Scientist: The target is a Rieske domain-containing protein from Actinomycetota: MGGPGPGWIRLCDADILPGTTVEATLADEDLVVWRTAGGVPCVMDARCPHQWTHLAFEGVVDGEELLCLTHFWRFTTDGAGWKENADGRRDRKGDIGVRGCLEMDGTIWTRQPESQPDPSPDRSSDRSAGG

The starting nanobody, numbered sequentially along its chain, is: EVQLVESGGGLVQAGGSLRLFCAASGFTFSKYNMAWLRQAPGKRREWVAYINTRGIPGYADSVRDRFTISRDNAKNTVSLQMNSLKPEDTAIYFCAAQRAYIPAGSDSPEDKAHWGQGTQVTVSS

Here is the predicted structure of the unmutated complex.
């Protein structure tokens, strides 16, 4: 019934504890749901892109980022991946998928994923539009 | 029904240590992430530490390197060792439990976070 409108799917109750990570599954996709230390909710793909680490188990919240414990990659809430070097400098790393996330009326909602942008769209399959 | 009962709070001088305990019952403990949160007078409840079902801990910046969370799945307990205590650590400390896996769209009461009543920690300067 309620909710934020078309294209949004109920994921879970909004009482995810601050600073924690929770495993969720939507259709066939593994997700991690977490809150930053400041309370901002985030829904991510569960697998770290580097070594396929499951971030619900091997990730920890560190301030406003999710830290993967395998090789210490960090992910911001928009999915950008970084690694902080010993001198404090950050190197850009691979990104992790982030879903739409909205907290409304005690519920965390996420969006059905649209087709991801593909630099080589399926038009190259030479489907005759001729028509 | 789910119960979380904290113990081990008390009065301690700055620089001292305390160990908090949380005894859990009424749920399958090994399937829950466990956490400690605290609330000082007039402040919002803030998280302190959590420990997931695989025993992996996470800590707030303000307590990292001073506090250690651990769990014992055989005894259904979580503990928080608090060292080098400061007056700003004064708060009511709450044990909390959250199911580590929630199927999307689930509306079960077991998906709700569970809380203990809290135990007072007071650190005198």
């Amino acid at each position: 019934m309620g909710g934020p409108g078309p294209g949004w799917i109920r994921l879970c109750d909004a009482d995810i504890l601050p600073g924690t990570t929770v495993e969720a599954t939507l259709a066939d996709e593994d997700l991690v749901v977490w809150r930053t230390a400041g309370g901002v909710p985030c829904v991510m793909d569960a697998r770290c892109p580097h070594q396929w680490t499951h971030l619900a188990f091997e990730g920890v919240v560190d301030g406003e980022e999710l830290l993967c414990l395998t090789h210490f990659w960090r992910f911001t809430t928009d999915g950008a991946g970084w690694k902080e070097n010993a001198d404090g400098r950050r190197d850009r790393k691979g990104d992790i998928g982030v879903r739409g996330c909205l907290e409304m009326d005690g519920t965390i909602w996420t969006r059905q994923p649209e087709s991801q942008p593909d630099p080589s769209p399926d038009r190259s399959s030479d489907r005759s539009a001729g028509g | 029904e789910v119960q979380l009962v904290e113990s081990g709070g008390g009065l301690v001088q700055a620089g001292g240590s305390l160990r908090l305990f949380c005894a859990a019952s009424g749920f399958t403990f090994s399937k829950y992430n466990m956490a400690w949160l605290r609330q000082a007078p007039g402040k919002r409840r803030e998280w302190v530490a959590y420990i997931n079902t695989r025993g992996i801990p996470g800590y707030a910046d303000s307590v990292r390197d001073r506090f250690t969370i651990s769990r014992d799945n055989a005894k259904n307990t979580v503990s928080l060792q608090m060292n080098s205590l400061k007056p700003e650590d004064t708060a009511i400390y709450f044990c909390a439990a959250q199911r580590a896996y929630i199927p999307a769209g689930s509306d079960s009461p077991e998906d709700k976070a569970h809380w203990g009543q809290g135990t007072q920690v007071t650190v005198s300067s």

Colleague: All the structures and binding effects here are computed, and would need experiments to confirm them.

Scientist: What happens with glycine in place of Ala35 in the binder's CDR1, together with alanine in place of Ile102 in CDR3?

Colleague: Predicted binding is much weaker. Ile102 normally rests against target Val22 and makes a backbone hydrogen bond with target Glu23, while Ala35 only grazes target Leu17. The mutant has no reliable bound pose. Losing isoleucine's hydrophobic bulk is a plausible cause, but glycine could also loosen the nanobody's fold.

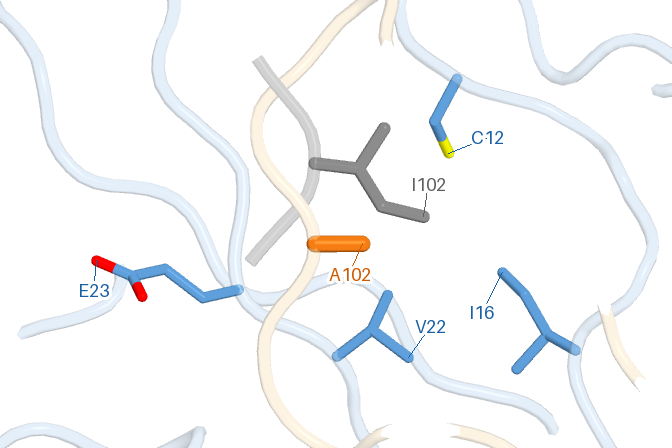
Alanine (orange) in place of binder Ile102 (gray), with target Cys12, Ile16, Val22 and Glu23 in blue. Here and below, any dashes link polar atoms that lie close in one sampled model; only those that persist from model to model count as bonds in the text.

Scientist: And tyrosine in place of Ile102, with proline in place of Gly105 further along CDR3?

Colleague: The calculation strongly disfavors that pair. In the parent, still the starting design, Gly105 hydrogen-bonds through its backbone to target Arg10 and Leu11. The mutant cannot be placed with confidence. Tyrosine may be too bulky for the space beside target Val22, though its effect cannot be separated from the proline's.

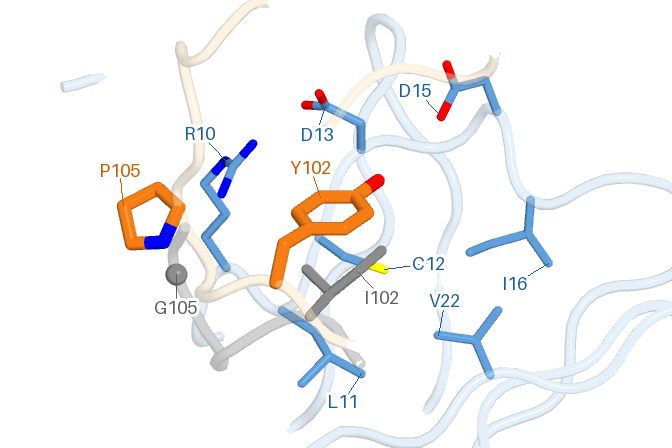
Tyrosine in place of Ile102 and proline in place of Gly105, laid onto the parent's pose near target Arg10, Leu11 and Val22.

Scientist: What about glutamate in place of Gly58, in CDR2?

Colleague: That is a large predicted loss. Gly58 has no steady contact with the target, so lost contacts do not explain why the pose becomes uncertain. Perhaps a charged side chain fits poorly near the target's hydrophobic Val60 and Leu69, or the binder needs glycine's backbone freedom here.

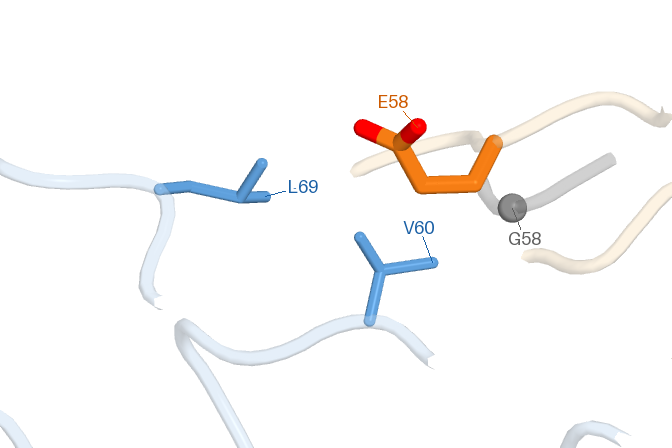
Glutamate in place of Gly58, with target Val60 and Leu69.

Scientist: Suppose CDR3 has tryptophan in place of Ala96 and glutamate in place of Gly105.

Colleague: Predicted binding is far weaker. The parent's Ala96 sets its methyl group against target Leu17, and Gly105 bonds to the target strand at Arg10 and Leu11. No dependable complex emerges for the mutant. Tryptophan could be crowding target Leu17, but the glutamate may contribute too.

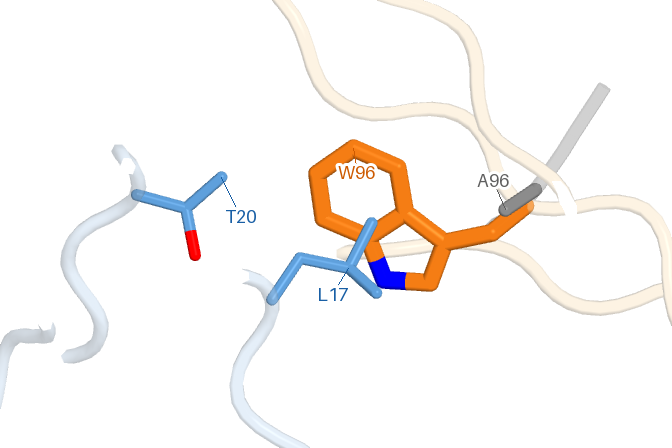
Tryptophan in place of Ala96, with target Leu17 and Thr20.

Scientist: How does serine in place of Pro103 fare, also in CDR3?

Colleague: It is favored by the calculation, and this mutant becomes the parent. Proline only brushes target Leu11, and serine only brushes target Leu11 and Thr25. The larger change is next door: binder Ile102 gains packing against target Cys12 and Ala24 and a backbone hydrogen bond with target Thr25, while binder Tyr101 loses its contact with that Ala24. Removing proline's ring probably lets the loop pair more closely with the target strand.

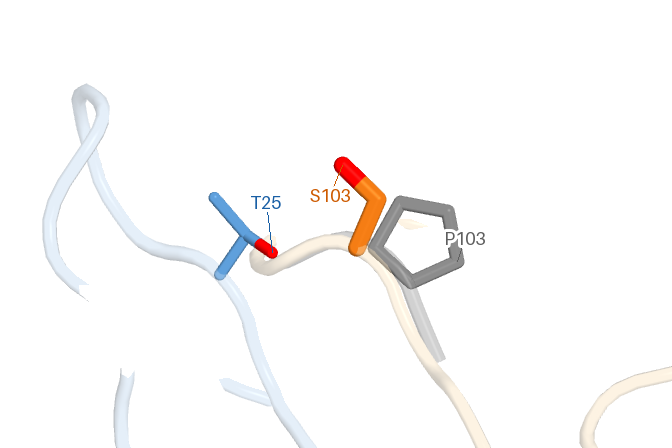
Serine in place of Pro103, with target Thr25.

Scientist: On that parent, what about proline in place of Gly105 and tyrosine in place of Asp111, both in CDR3?

Colleague: Predicted binding is stronger, and both mutations are carried forward. The contacts do not explain it. Gly105's backbone bonds with target Arg10 and Leu11 give way to light contact with those residues and target Leu26. Asp111 grazes target Asp15, whereas tyrosine has no steady partner. Binder Gln98 also loses a hydrogen bond to target Thr20, and binder Asp107 loses both its salt bridge to target Arg10 and its unfavorable closeness to target Asp13. A stiffer loop or less repulsion between acids might account for the gain. With proline tolerated here, tyrosine at binder position 102 looks the likelier cause of the earlier paired loss.

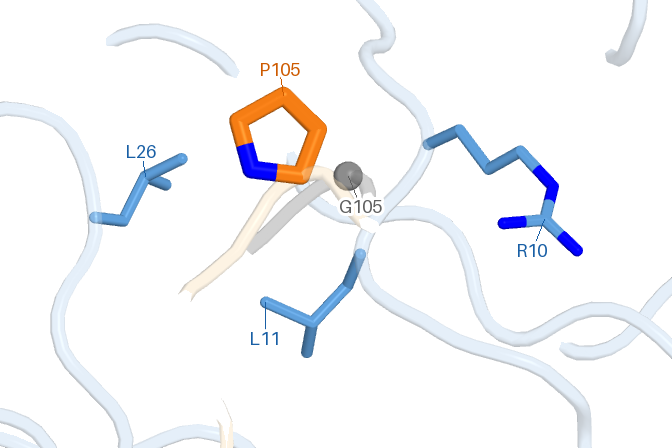
Proline in place of Gly105, with target Arg10, Leu11 and Leu26.

Scientist: Moving to CDR2, what does tryptophan in place of Arg54 do?

Colleague: It brings a large predicted loss. In this parent, Arg54 lies against Phe57 and forms a salt bridge with Glu58, both on a target helix. With tryptophan, the binder's placement is uncertain. A rigid, neutral ring presumably cannot stand in for a flexible chain with a positive tip.

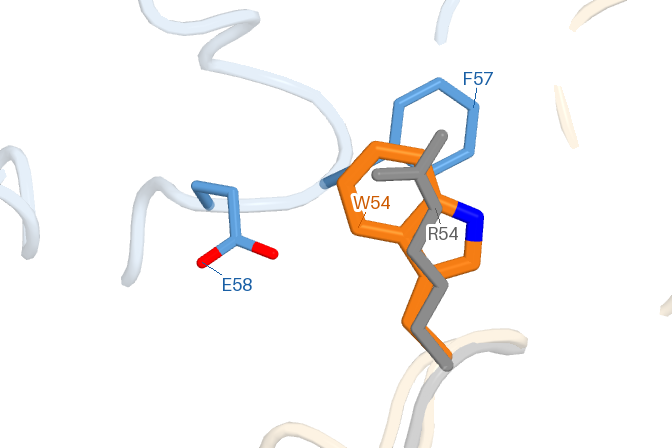
Tryptophan in place of Arg54, laid onto the parent's pose beside target Phe57 and Glu58.

Scientist: And serine in place of Ala100, in CDR3?

Colleague: Predicted binding is essentially unchanged, so the parent keeps alanine. Both residues make the same backbone-to-backbone hydrogen bond with target Glu23. That bond needs no particular side chain, which may be why the added hydroxyl matters so little.

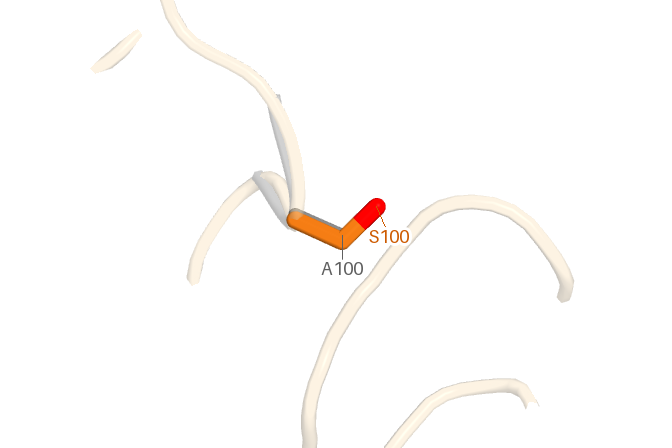
Serine in place of Ala100, with no target residue close enough to be drawn.

Scientist: What if we have valine in place of Arg54?

Colleague: Predicted binding is weaker. Valine makes no steady target contact, giving up both Phe57 and Glu58, and the pose shifts. Binder Asn33 moves its hydrogen bond from the backbone of target Thr21 to that of Gly19, and binder Tyr50 trades target Thr20 for Val61. Binder Trp47 leaves target Gly19, while binder Gln98 picks up target Thr20. Short, uncharged valine seems unable to hold this edge of the interface in position.

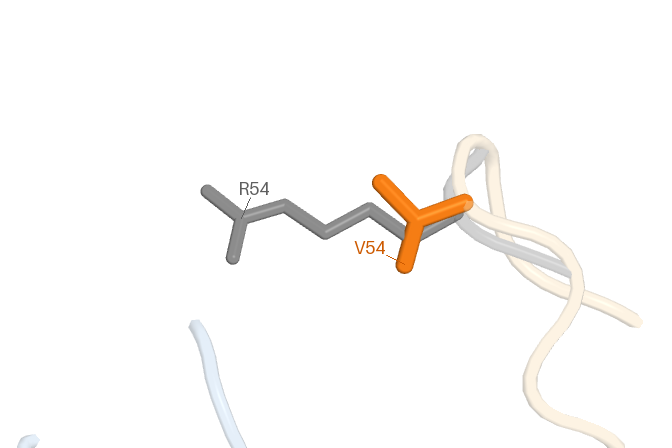
Valine in place of Arg54, with the parent laid onto the new pose and no target residue close enough to be drawn.

Scientist: How about tyrosine in place of Gln98, in CDR3?

Colleague: That is heavily disfavored by the calculation. Gln98 nestles among target Ile16, Leu17 and Val22 and hydrogen-bonds to the backbone of that leucine. The mutant yields no convincing pose. The site appears to suit a slim chain ending in an amide, and tyrosine's ring probably cannot match either the fit or the bond.

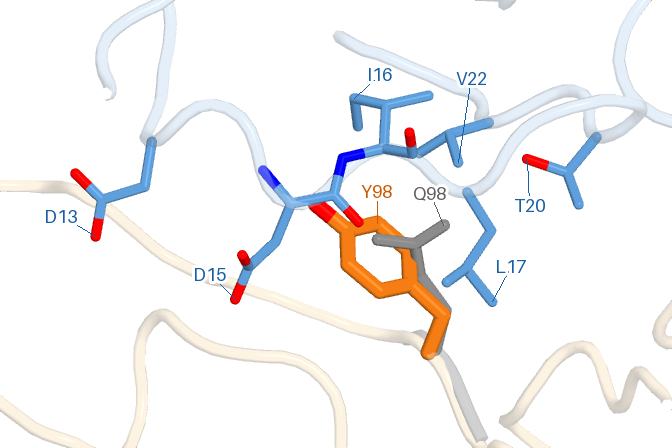
Tyrosine in place of Gln98, laid onto the parent's pose near target Asp15, Ile16, Leu17 and Val22.

Scientist: Then isoleucine in place of Gln98, along with methionine in place of Ala96?

Colleague: The predicted loss is large again. Both parent residues touch target Leu17, and the mutant has no trustworthy bound arrangement. Isoleucine is hydrophobic like the surroundings, but its side chain cannot hydrogen-bond to the target backbone, and methionine may overfill alanine's space. Either could be responsible.

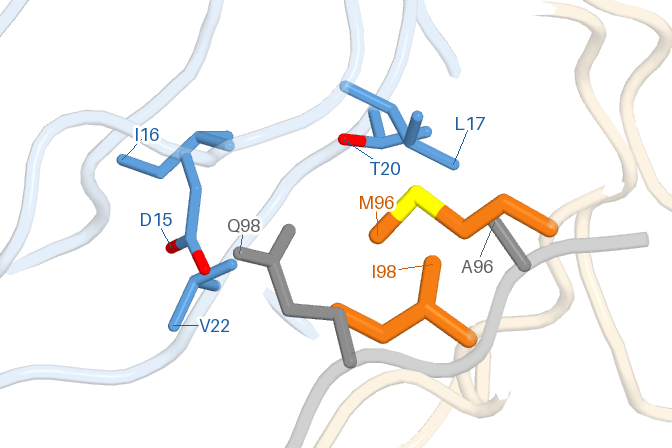
Isoleucine in place of Gln98 and methionine in place of Ala96, with target Ile16, Leu17, Thr20 and Val22.

Scientist: What comes of aspartate in place of Ala104 and asparagine in place of Tyr111, both in CDR3?

Colleague: Much weaker predicted binding. Ala104 sits against target Leu11 and Leu26 and pairs its backbone with target Thr25, while Tyr111 has no steady contact. The mutant's pose is unresolved. I suspect the cost of putting a charge between two leucines, although the aspartate is not tested alone.

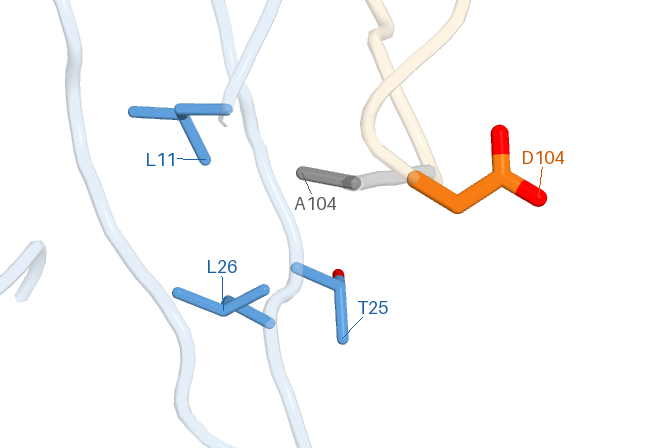
Aspartate in place of Ala104, with target Leu11, Thr25 and Leu26.

Scientist: And histidine in place of Tyr50 in CDR2, combined with alanine in place of Ile102?

Colleague: The calculation disfavors it by a wide margin. Tyr50 contacts target Thr20, and Ile102 now lies against target Cys12 and Val22, with backbone bonds to target Glu23 and Thr25. No reliable complex is modelled for the mutant. Each mutant lacking Ile102 fares badly, suggesting that its shape matters, but each also carries a second mutation.

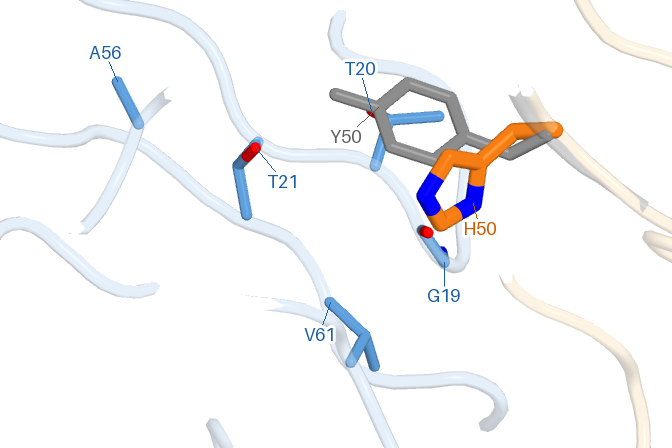
Histidine in place of Tyr50, laid onto the parent's pose near target Gly19, Thr20 and Thr21.

Scientist: Near the end of CDR3, what about arginine in place of Lys112 and lysine in place of Ala113?

Colleague: That gives a large predicted loss. Lys112 forms a salt bridge with target Asp13, and Ala113 touches target Leu17 while its backbone bonds to target Asp15. Extra positive charge might seem to suit those acids, yet the mutant cannot be confidently positioned. Lysine may be too long for alanine's spot, or arginine may alter the salt bridge's geometry.

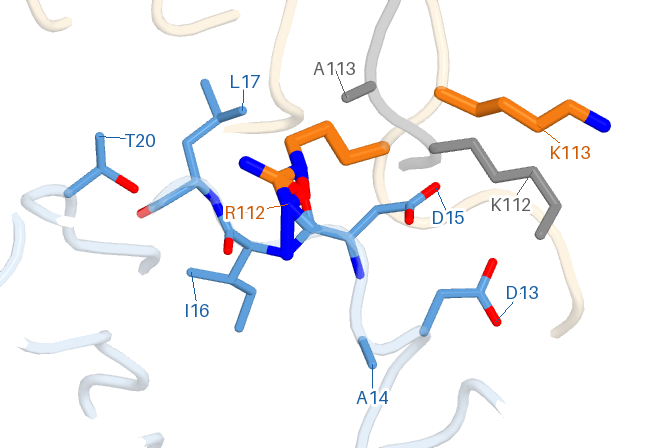
Lysine in place of Ala113 and arginine in place of Lys112, with target Asp13, Asp15 and Leu17.

Scientist: How does methionine in place of Arg54 compare with the parent?

Colleague: Its predicted binding is far weaker. Methionine only skims target Glu58 and Leu69, without arginine's salt bridge or its packing against target Phe57. The pose shifts much as with valine: binder Asn33 switches from target Thr21 to Gly19, binder Trp47 loses that glycine, and binder Tyr50 leaves target Thr20, here for Pro18 and Val60. Aromatic, branched and flexible neutral replacements all lose, which suggests that arginine's charge and reach both count.

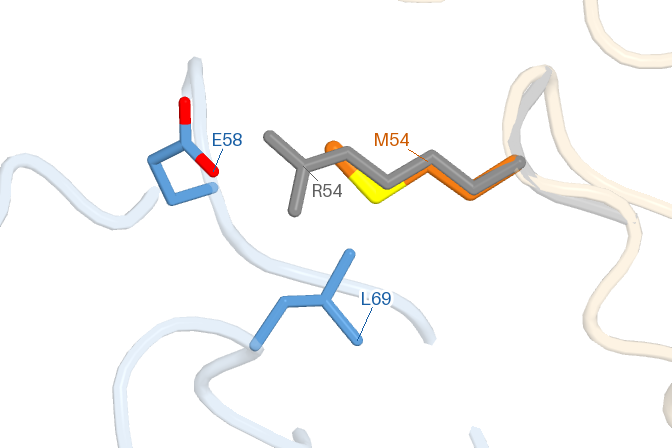
Methionine in place of Arg54, with the parent laid onto the new pose near target Glu58 and Leu69.

Scientist: What about methionine in place of Tyr50 and alanine in place of Pro57, both in the binder's CDR2?

Colleague: That is a predicted gain, and the pair joins the parent. Methionine rests against target Thr20 as tyrosine does, and alanine grazes target Val60 as proline does, so the contacts offer no clear reason. A more adaptable side chain or a less constrained backbone might improve the fit, but neither mutation can take the credit alone.

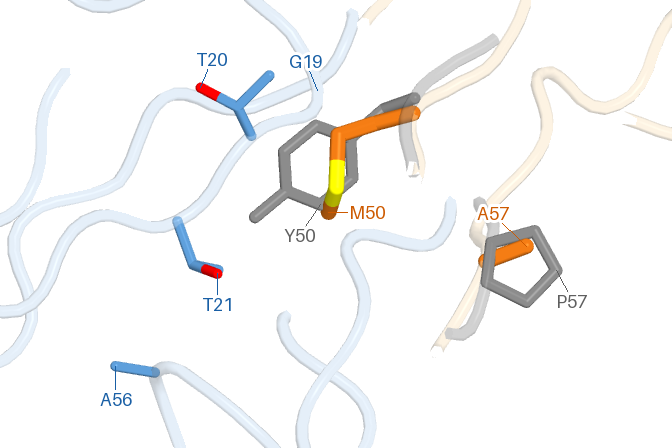
Methionine in place of Tyr50 and alanine in place of Pro57, with target Gly19, Thr20, Thr21 and Ala56.

Scientist: And glutamine in place of Asn33 in CDR1, with aspartate in place of Ala104?

Colleague: It is strongly disfavored by the calculation. The parent's Asn33 hydrogen-bonds to the backbone of target Thr21, and its Ala104 still lies against target Leu11 and Leu26. The mutant has no well-defined pose. Glutamine's extra length could misplace the amide, though aspartate's presence in another large loss keeps it under suspicion.

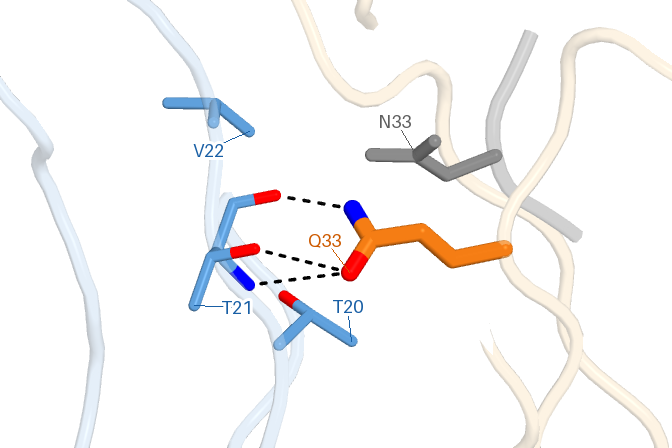
Glutamine in place of Asn33, with target Thr20, Thr21 and Val22.

Scientist: Which design comes out best overall?

Colleague: The one with methionine in place of Tyr50, alanine in place of Pro57, serine in place of Pro103, proline in place of Gly105 and tyrosine in place of Asp111. Its interface is confidently modelled, and its predicted binding is much stronger than the starting design's: EVQLVESGGGLVQAGGSLRLFCAASGFTFSKYNMAWLRQAPGKRREWVAMINTRGIAGYADSVRDRFTISRDNAKNTVSLQMNSLKPEDTAIYFCAAQRAYISAPSDSPEYKAHWGQGTQVTVSS

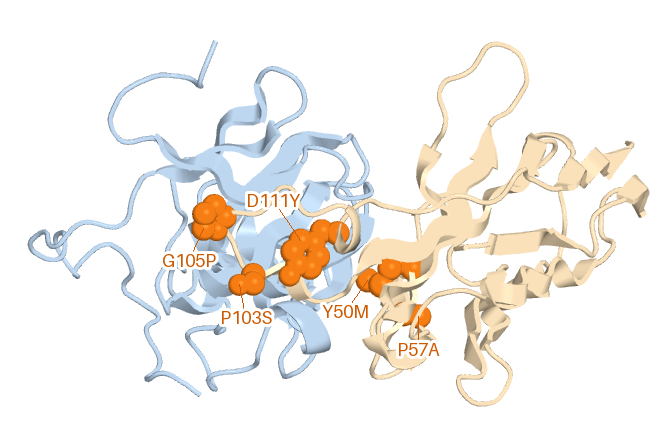
The whole final complex, with the target pale blue, the binder pale orange and the side chains that differ from the start as orange spheres.

Scientist: So what does this target want from a binder?

Colleague: The predictions favor a CDR3 whose backbone pairs with target Glu23 and Thr25 through binder positions 100, 102 and 104. Alanine or serine serves at 100. The favored designs keep hydrophobic Ile102 against target Cys12 and Val22, and small, nonpolar Ala104 against target Leu11 and Leu26, with serine preferred to proline between them. Target Leu17 is surrounded by binder Ala96, Gln98, Ala113 and Trp115, and the glutamine also bonds to the target backbone.

Around that core, they retain binder Asn33 bonding to target Thr21, binder Trp47 against target Pro18, and salt bridges from binder Lys112 and Arg64 to target Asp13 and Asp62, respectively. Arginine is preferred at binder position 54, against target Phe57, although its salt bridge to target Glu58 is absent from the final model. In the binder, Met50 with Ala57 and Pro105 with Tyr111 are favored as pairs.

The calculation argues most directly against neutral replacements for binder Arg54, glutamate at binder position 58 and tyrosine at 98. From paired mutations only, it also cautions against resizing the binder's Ile102, charging its Ala104, or enlarging its Ala96 or Ala113.